# Tuning a helical minibinder against RecX

How do you cover greasy patches on a protein when they lie among charged side chains? That was the problem posed by this site on the regulatory protein RecX from Geosporobacter, where isoleucine, phenylalanine and methionine share the surface with arginine, lysine and a few acids.

The target sequence, possibly a single domain: MEEFQEAYGKALNYLSYRSRTESEMTRYLIGKEYSEEVIRKVIERLIELNYLNDYEYARRYIEITGENKALSSDMIKIHLKQKGIPSEVIKDALNALEVDELEHCIRLLKKKVKENEYLSDNQQRIKLKSYLFRKGFRMEVIHKAIDLLHKEFSKG

The starting binder, 67 residues long: MSASERLREFRRRERRERIEAFEEILGERFREILEEARREGWTAEQIAERLYELYGEMKEMAEVFPD

All structures and binding changes here were computational predictions, with nothing measured at the bench. Each candidate made one substitution in the template, meaning the best design at that point, and was compared with it.

## 1. V64Y

Predicted affinity fell with V64Y. In the binder's second helix, Val64 had rested against the target's Ile78, His79 and Gln82. The tyrosine variant could not be placed reliably, perhaps because the ring was too bulky for that spot.

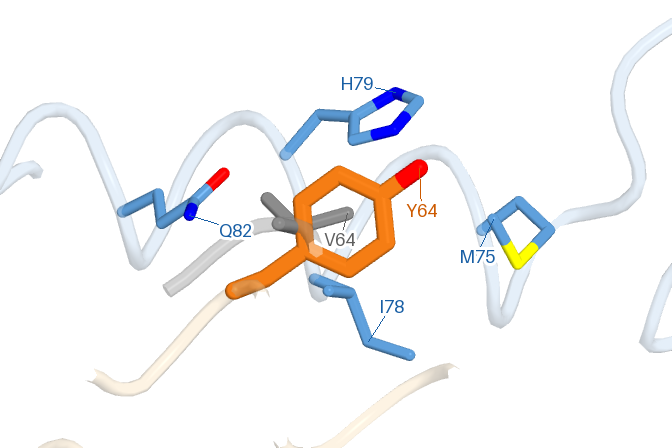
V64Y, with the old side chain in gray, the new one in orange, and target residues Met75, Ile78, His79 and Gln82 in blue. Throughout, dashed lines are the polar contacts of just the one model drawn; a bond that most other predictions lack is treated as absent in the text.

## 2. F65N

F65N was computed to be unfavorable. Phe65, in the binder's terminal loop, had covered the target's Ile78 and Gln82. No dependable binding arrangement emerged with asparagine, whose small polar amide was probably a poor partner for isoleucine.

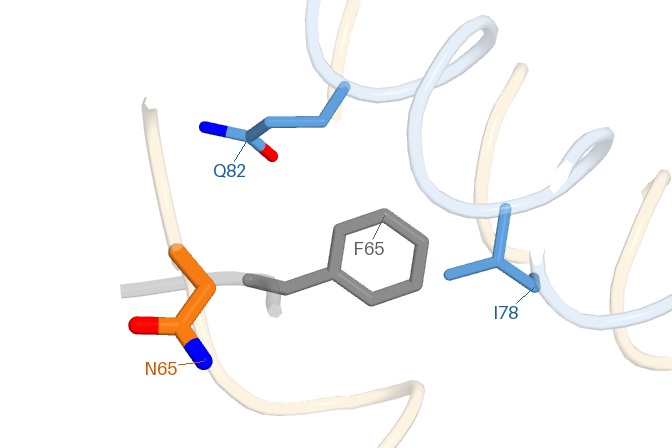
F65N laid onto the earlier design's pose, beside target Ile78 and Gln82.

## 3. E53D

E53D was predicted to boost binding, and this candidate became the template. Glu53, in the binder's second helix, had hydrogen-bonded to target Ser130 and touched Phe133. Aspartate kept those contacts and added a salt bridge to target Arg134, while binder Trp42 reached target Met139. The shorter side chain may have positioned the charge better in this setting.

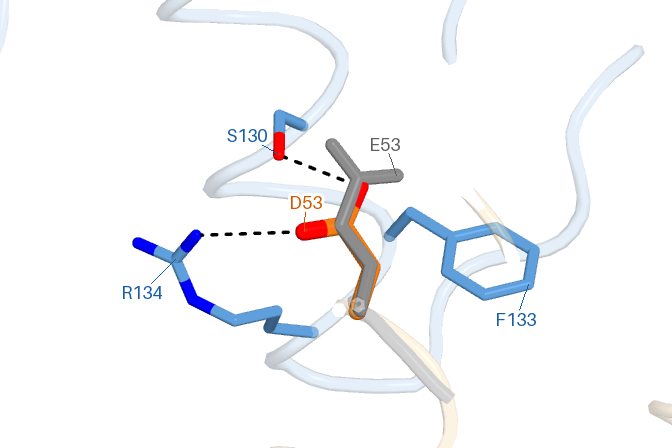
E53D with target Ser130, Phe133 and Arg134.

## 4. E32Y

With E32Y, predicted affinity fell sharply. Glu32, in the binder's first helix, had formed a salt bridge with target Arg138 and a hydrogen bond to the backbone of Met139. Tyrosine left the docking uncertain, plausibly because a large neutral ring could not reproduce the carboxylate's interactions.

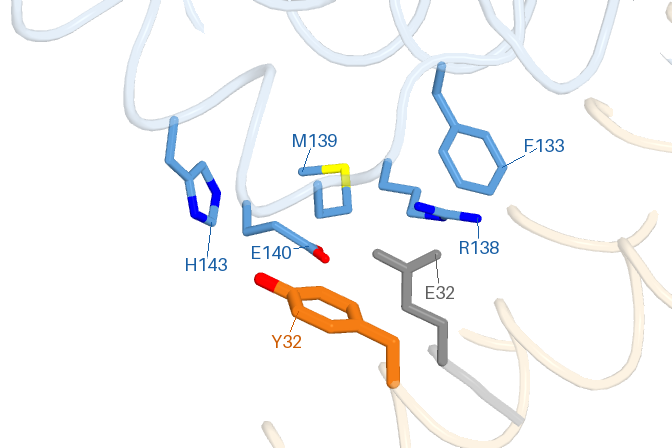
E32Y with target Phe133, Arg138, Met139, Glu140 and His143.

## 5. L54M

L54M was predicted to diminish binding. At this second-helix position, leucine and methionine both merely grazed target Phe133, so the local contacts did not explain the result. Elsewhere, binder Trp42 lost touch with target Met139.

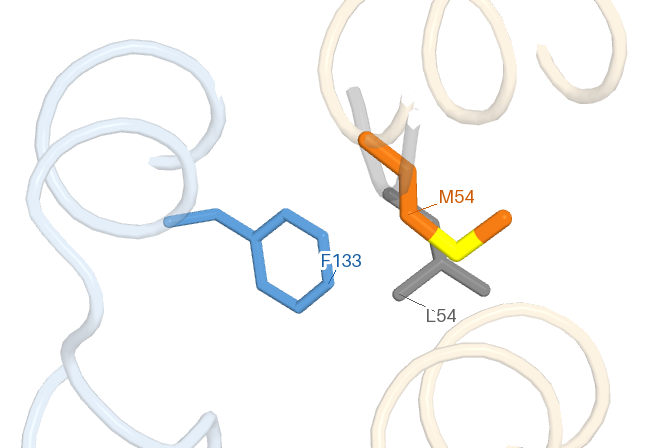
L54M beside target Phe133.

## 6. R6K

R6K was computed to be strongly unfavorable. Arg6, early in the binder's first helix, had hydrogen-bonded to the backbone of target Tyr34. Lysine preserved the charge but gave no trustworthy complex, suggesting that arginine's reach and hydrogen-bonding geometry mattered.

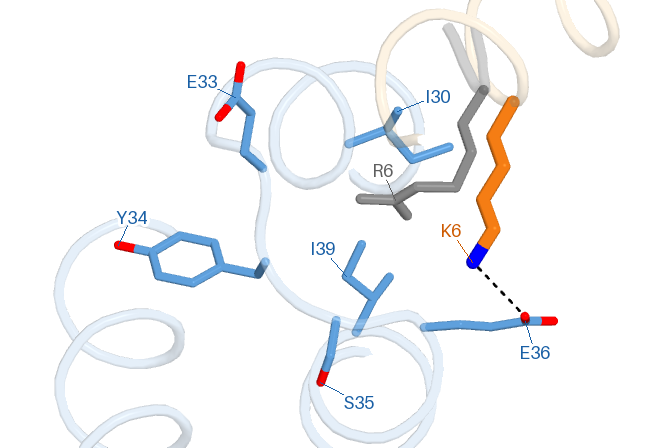
R6K with target Ile30, Glu33, Tyr34, Ser35, Glu36 and Ile39.

## 7. D53L

Predicted affinity fell steeply with D53L. Binder Asp53 had offered a hydrogen bond to target Ser130 and a salt bridge to Arg134, neither of which a leucine side chain can make. That loss was a likely cause, although the variant's own contacts could not be assigned.

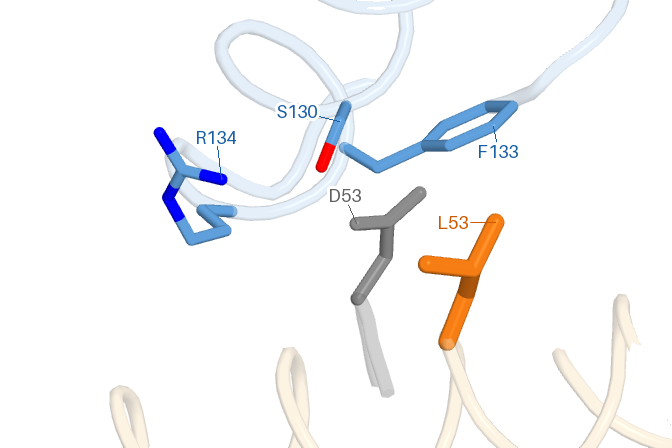
D53L with target Ser130, Phe133 and Arg134.

## 8. E57R

The E57R substitution was predicted to diminish binding. Glu57, in the binder's second helix, had sat near the like-charged target Asp74. Arginine turned that pairing into a salt bridge and hydrogen-bonded to the target backbone at Phe133 and Phe137.

Among the changes elsewhere, however, binder Glu28 lost its salt bridge to target Arg138, and binder Arg18 left target Lys81. Accommodating the long cation may have cost more than its new bonds returned.

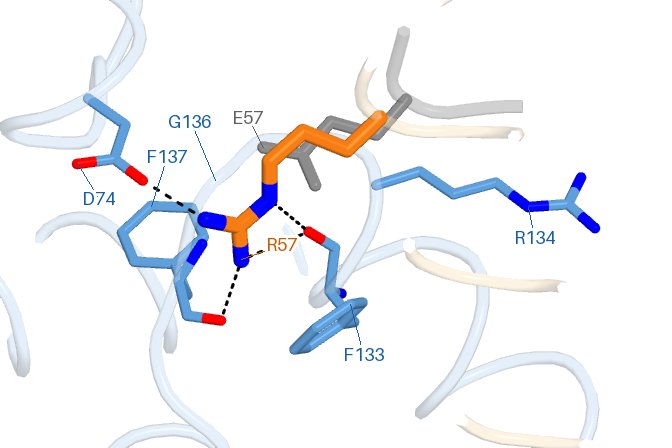
E57R with target Asp74, Phe133, Arg134, Gly136 and Phe137.

## 9. I25V

I25V brought a large fall in predicted affinity. Ile25, in the binder's first helix, had lain against target Asp74 and Ile78. Valine is only one carbon smaller, yet the binder's placement became unreliable, which suggested that the longer branch filled important space.

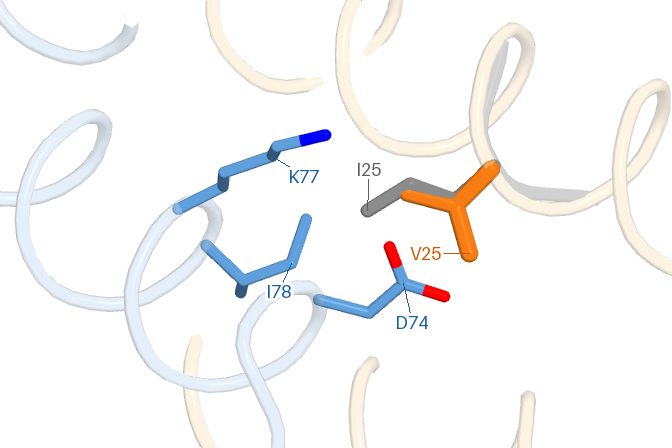
I25V with target Asp74, Lys77 and Ile78.

## 10. A21I

Predicted affinity rose with A21I, which joined E53D in the template. Ala21, in the binder's first helix, had touched target Lys81, whereas isoleucine reached Lys77 too. Lysine has a long hydrocarbon stem, which probably suited the larger nonpolar neighbor. Binder Phe65 also met target Lys81, while binder Arg18 traded its contact there for a hydrogen bond to the backbone of target Gln82.

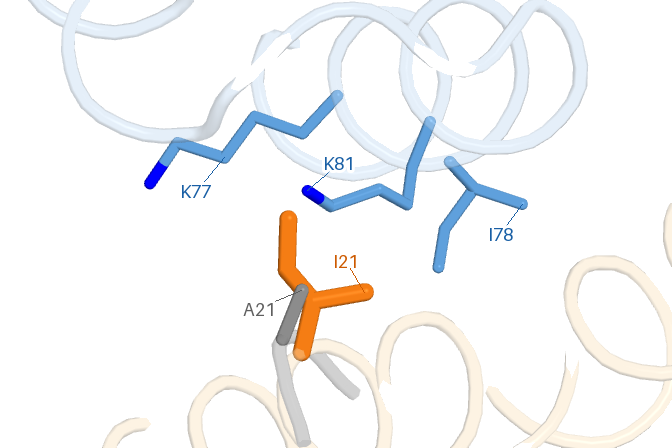
A21I with target Lys77, Ile78 and Lys81.

## 11. A62L

A62L was computed to be unfavorable. Neither residue at this second-helix position engaged the target consistently, so the effect was presumably indirect. Binder Glu60 gained contact with target Lys135, but binder Met61 left target Asp74, and binder Arg18 lost its hydrogen bond to target Gln82.

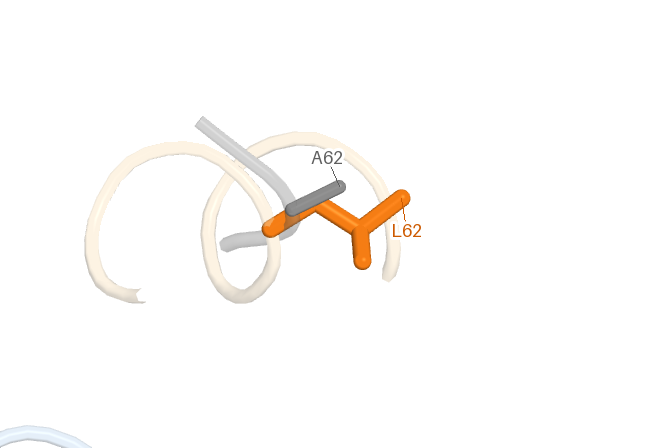
A62L, with no target residue near enough to draw.

## 12. E40Q

E40Q was predicted to diminish binding greatly. Glu40, late in the binder's first helix, had no persistent target partner, yet the glutamine variant yielded no convincing complex. The contacts offered no explanation.

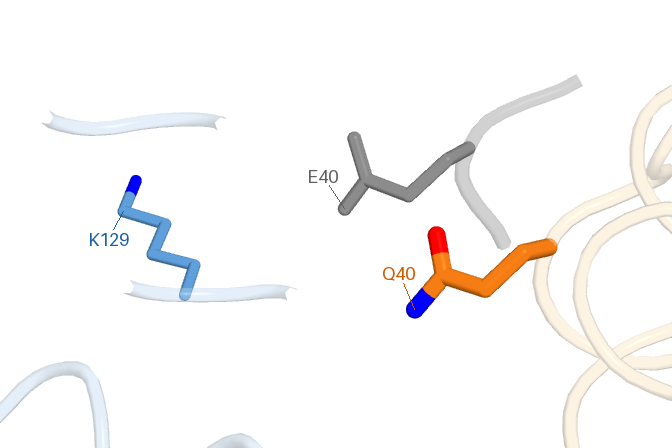
E40Q with target Lys129.

## 13. E32N

The E32N candidate was computed to be highly unfavorable. In this template, binder Glu32 lay against target Arg138 and Met139 and still hydrogen-bonded to the latter's backbone. Asparagine, like tyrosine, left the binding mode unresolved. Together they suggested a need for glutamate's length, its charge, or both.

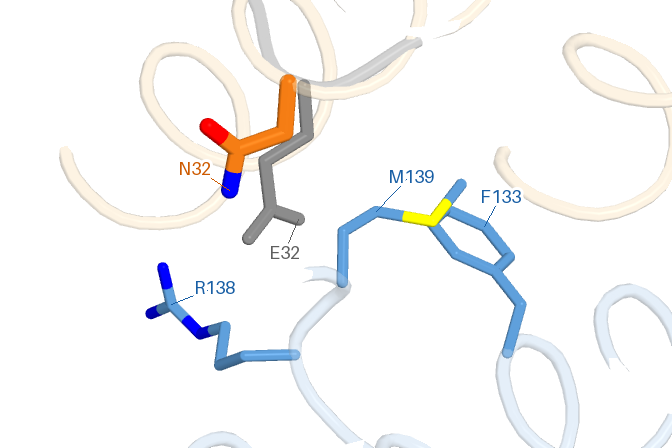
E32N laid onto the earlier design's pose, beside target Phe133, Arg138 and Met139.

## 14. E57L

With E57L, predicted affinity rose sharply, and the substitution entered the template. Binder Glu57 had touched target Gly136 and sat near Asp74. Leucine removed that like-charge pairing and leaned against target Arg134, while binder Phe22 and Leu54 gained contact with target Ile78 and Phe133, respectively.

The gain came despite the loss of binder Glu28's salt bridge to target Arg138 and of hydrogen bonds from binder Arg18 and Arg29 to the target backbone. Since arginine had also removed the acid, relief of repulsion seemed insufficient alone. A moderately sized nonpolar group probably fitted better than either charge.

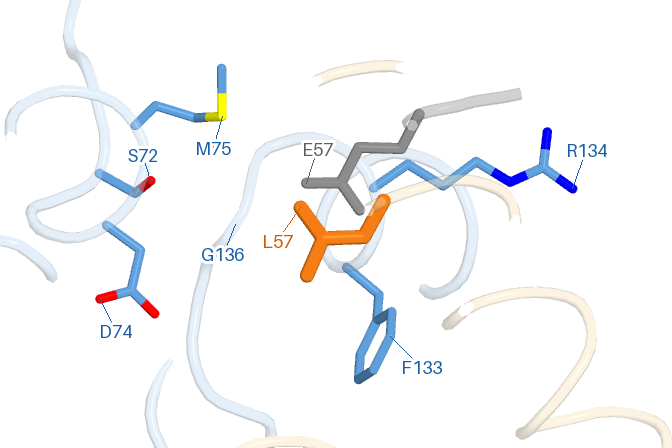
E57L with target Ser72, Asp74, Met75, Phe133, Arg134 and Gly136.

## 15. E36M

E36M left predicted affinity essentially unchanged and was not kept. Glu36, in the binder's first helix, had contacted target Met139, while methionine only brushed that residue and target His143. It apparently buried too little surface to help.

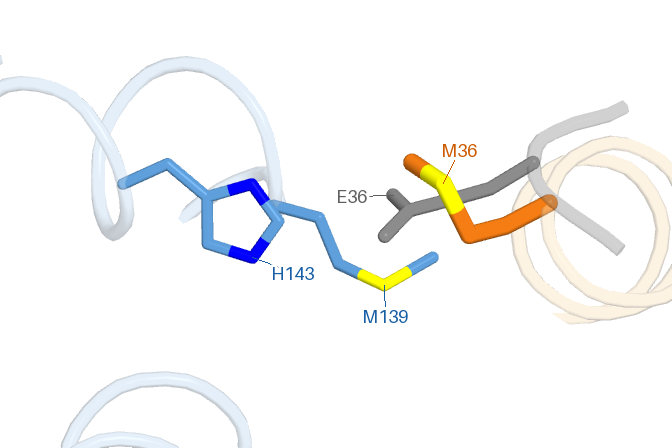
E36M with target Met139 and His143.

## 16. F22I

F22I was computed to be roughly neutral, so the template kept Phe22. This first-helix ring had rested on target Ile78, which isoleucine only skimmed. The fuller contact seemed to contribute little.

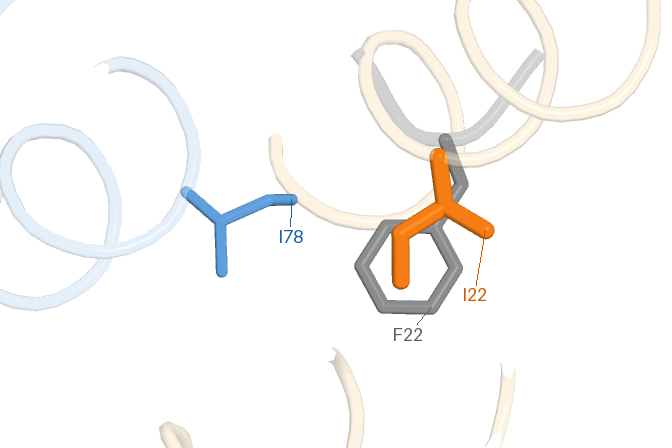
F22I beside target Ile78.

## 17. D53E

Predicted affinity held about steady with D53E, and Asp53 stayed in the template. Glutamate still touched target Phe133 but gave up the bonds to Ser130 and Arg134. Binder Glu28 regained its salt bridge to target Arg138, possibly compensating, although binder Glu32 and Glu36 lost interactions with target Met139. Aspartate's earlier advantage therefore appeared to depend on the surrounding sequence.

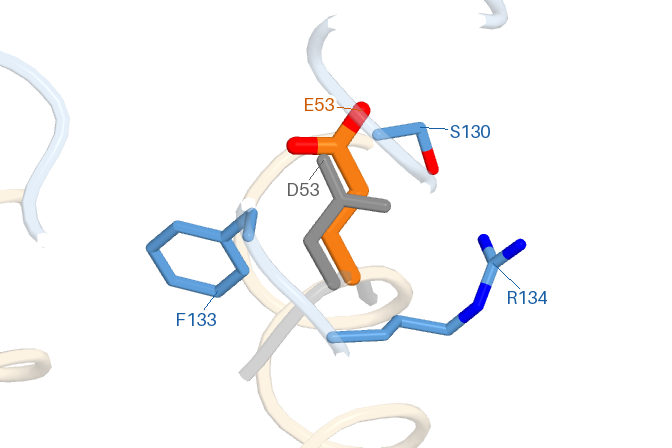
D53E with target Ser130, Phe133 and Arg134.

## The resulting design and what the predictions favored

The best design carried A21I/E53D/E57L, and its predicted binding was far better than that of the starting binder.

Its sequence: MSASERLREFRRRERRERIEIFEEILGERFREILEEARREGWTAEQIAERLYDLYGLMKEMAEVFPD

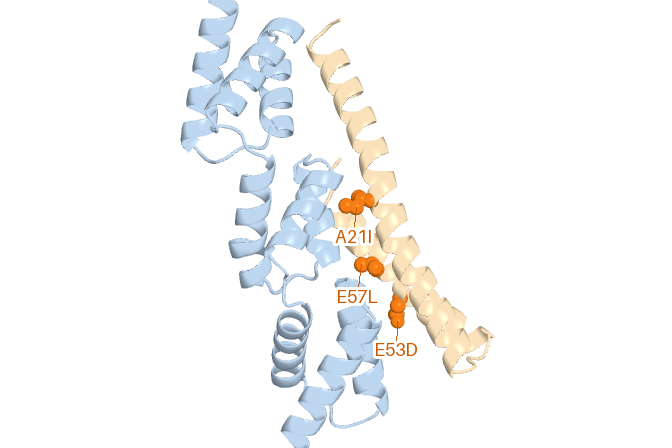
The whole final complex, with the target in pale blue, the binder in pale orange and the side chains of A21I/E53D/E57L as orange spheres.

In the middle of the interface, the predictions favored well-fitted nonpolar side chains, even beside charged target residues. That meant binder Ile21 against target Lys77 and Lys81, binder Leu57 against target Arg134, and binder Ile25, Val64 and Phe65 around target Ile78.

On the flanks, they favored specific polar groups: binder Arg6 for the backbone of target Tyr34, binder Glu32 for target Arg138 and Met139, and an acid at binder position 53, near target Ser130 and Arg134. Either aspartate or glutamate served there in the final background. Binder positions 22 and 36 each tolerated the one alternative tried.

The predictions argued against shrinking binder Ile25, putting tyrosine at 64 or asparagine at 65, leaving a charge at 57, or removing the acids at 32 and 53. They also warranted caution with seemingly mild substitutions such as R6K and L54M, and with binder Glu40 and Ala62, where changes lowered predicted affinity even without a lasting target contact to lose.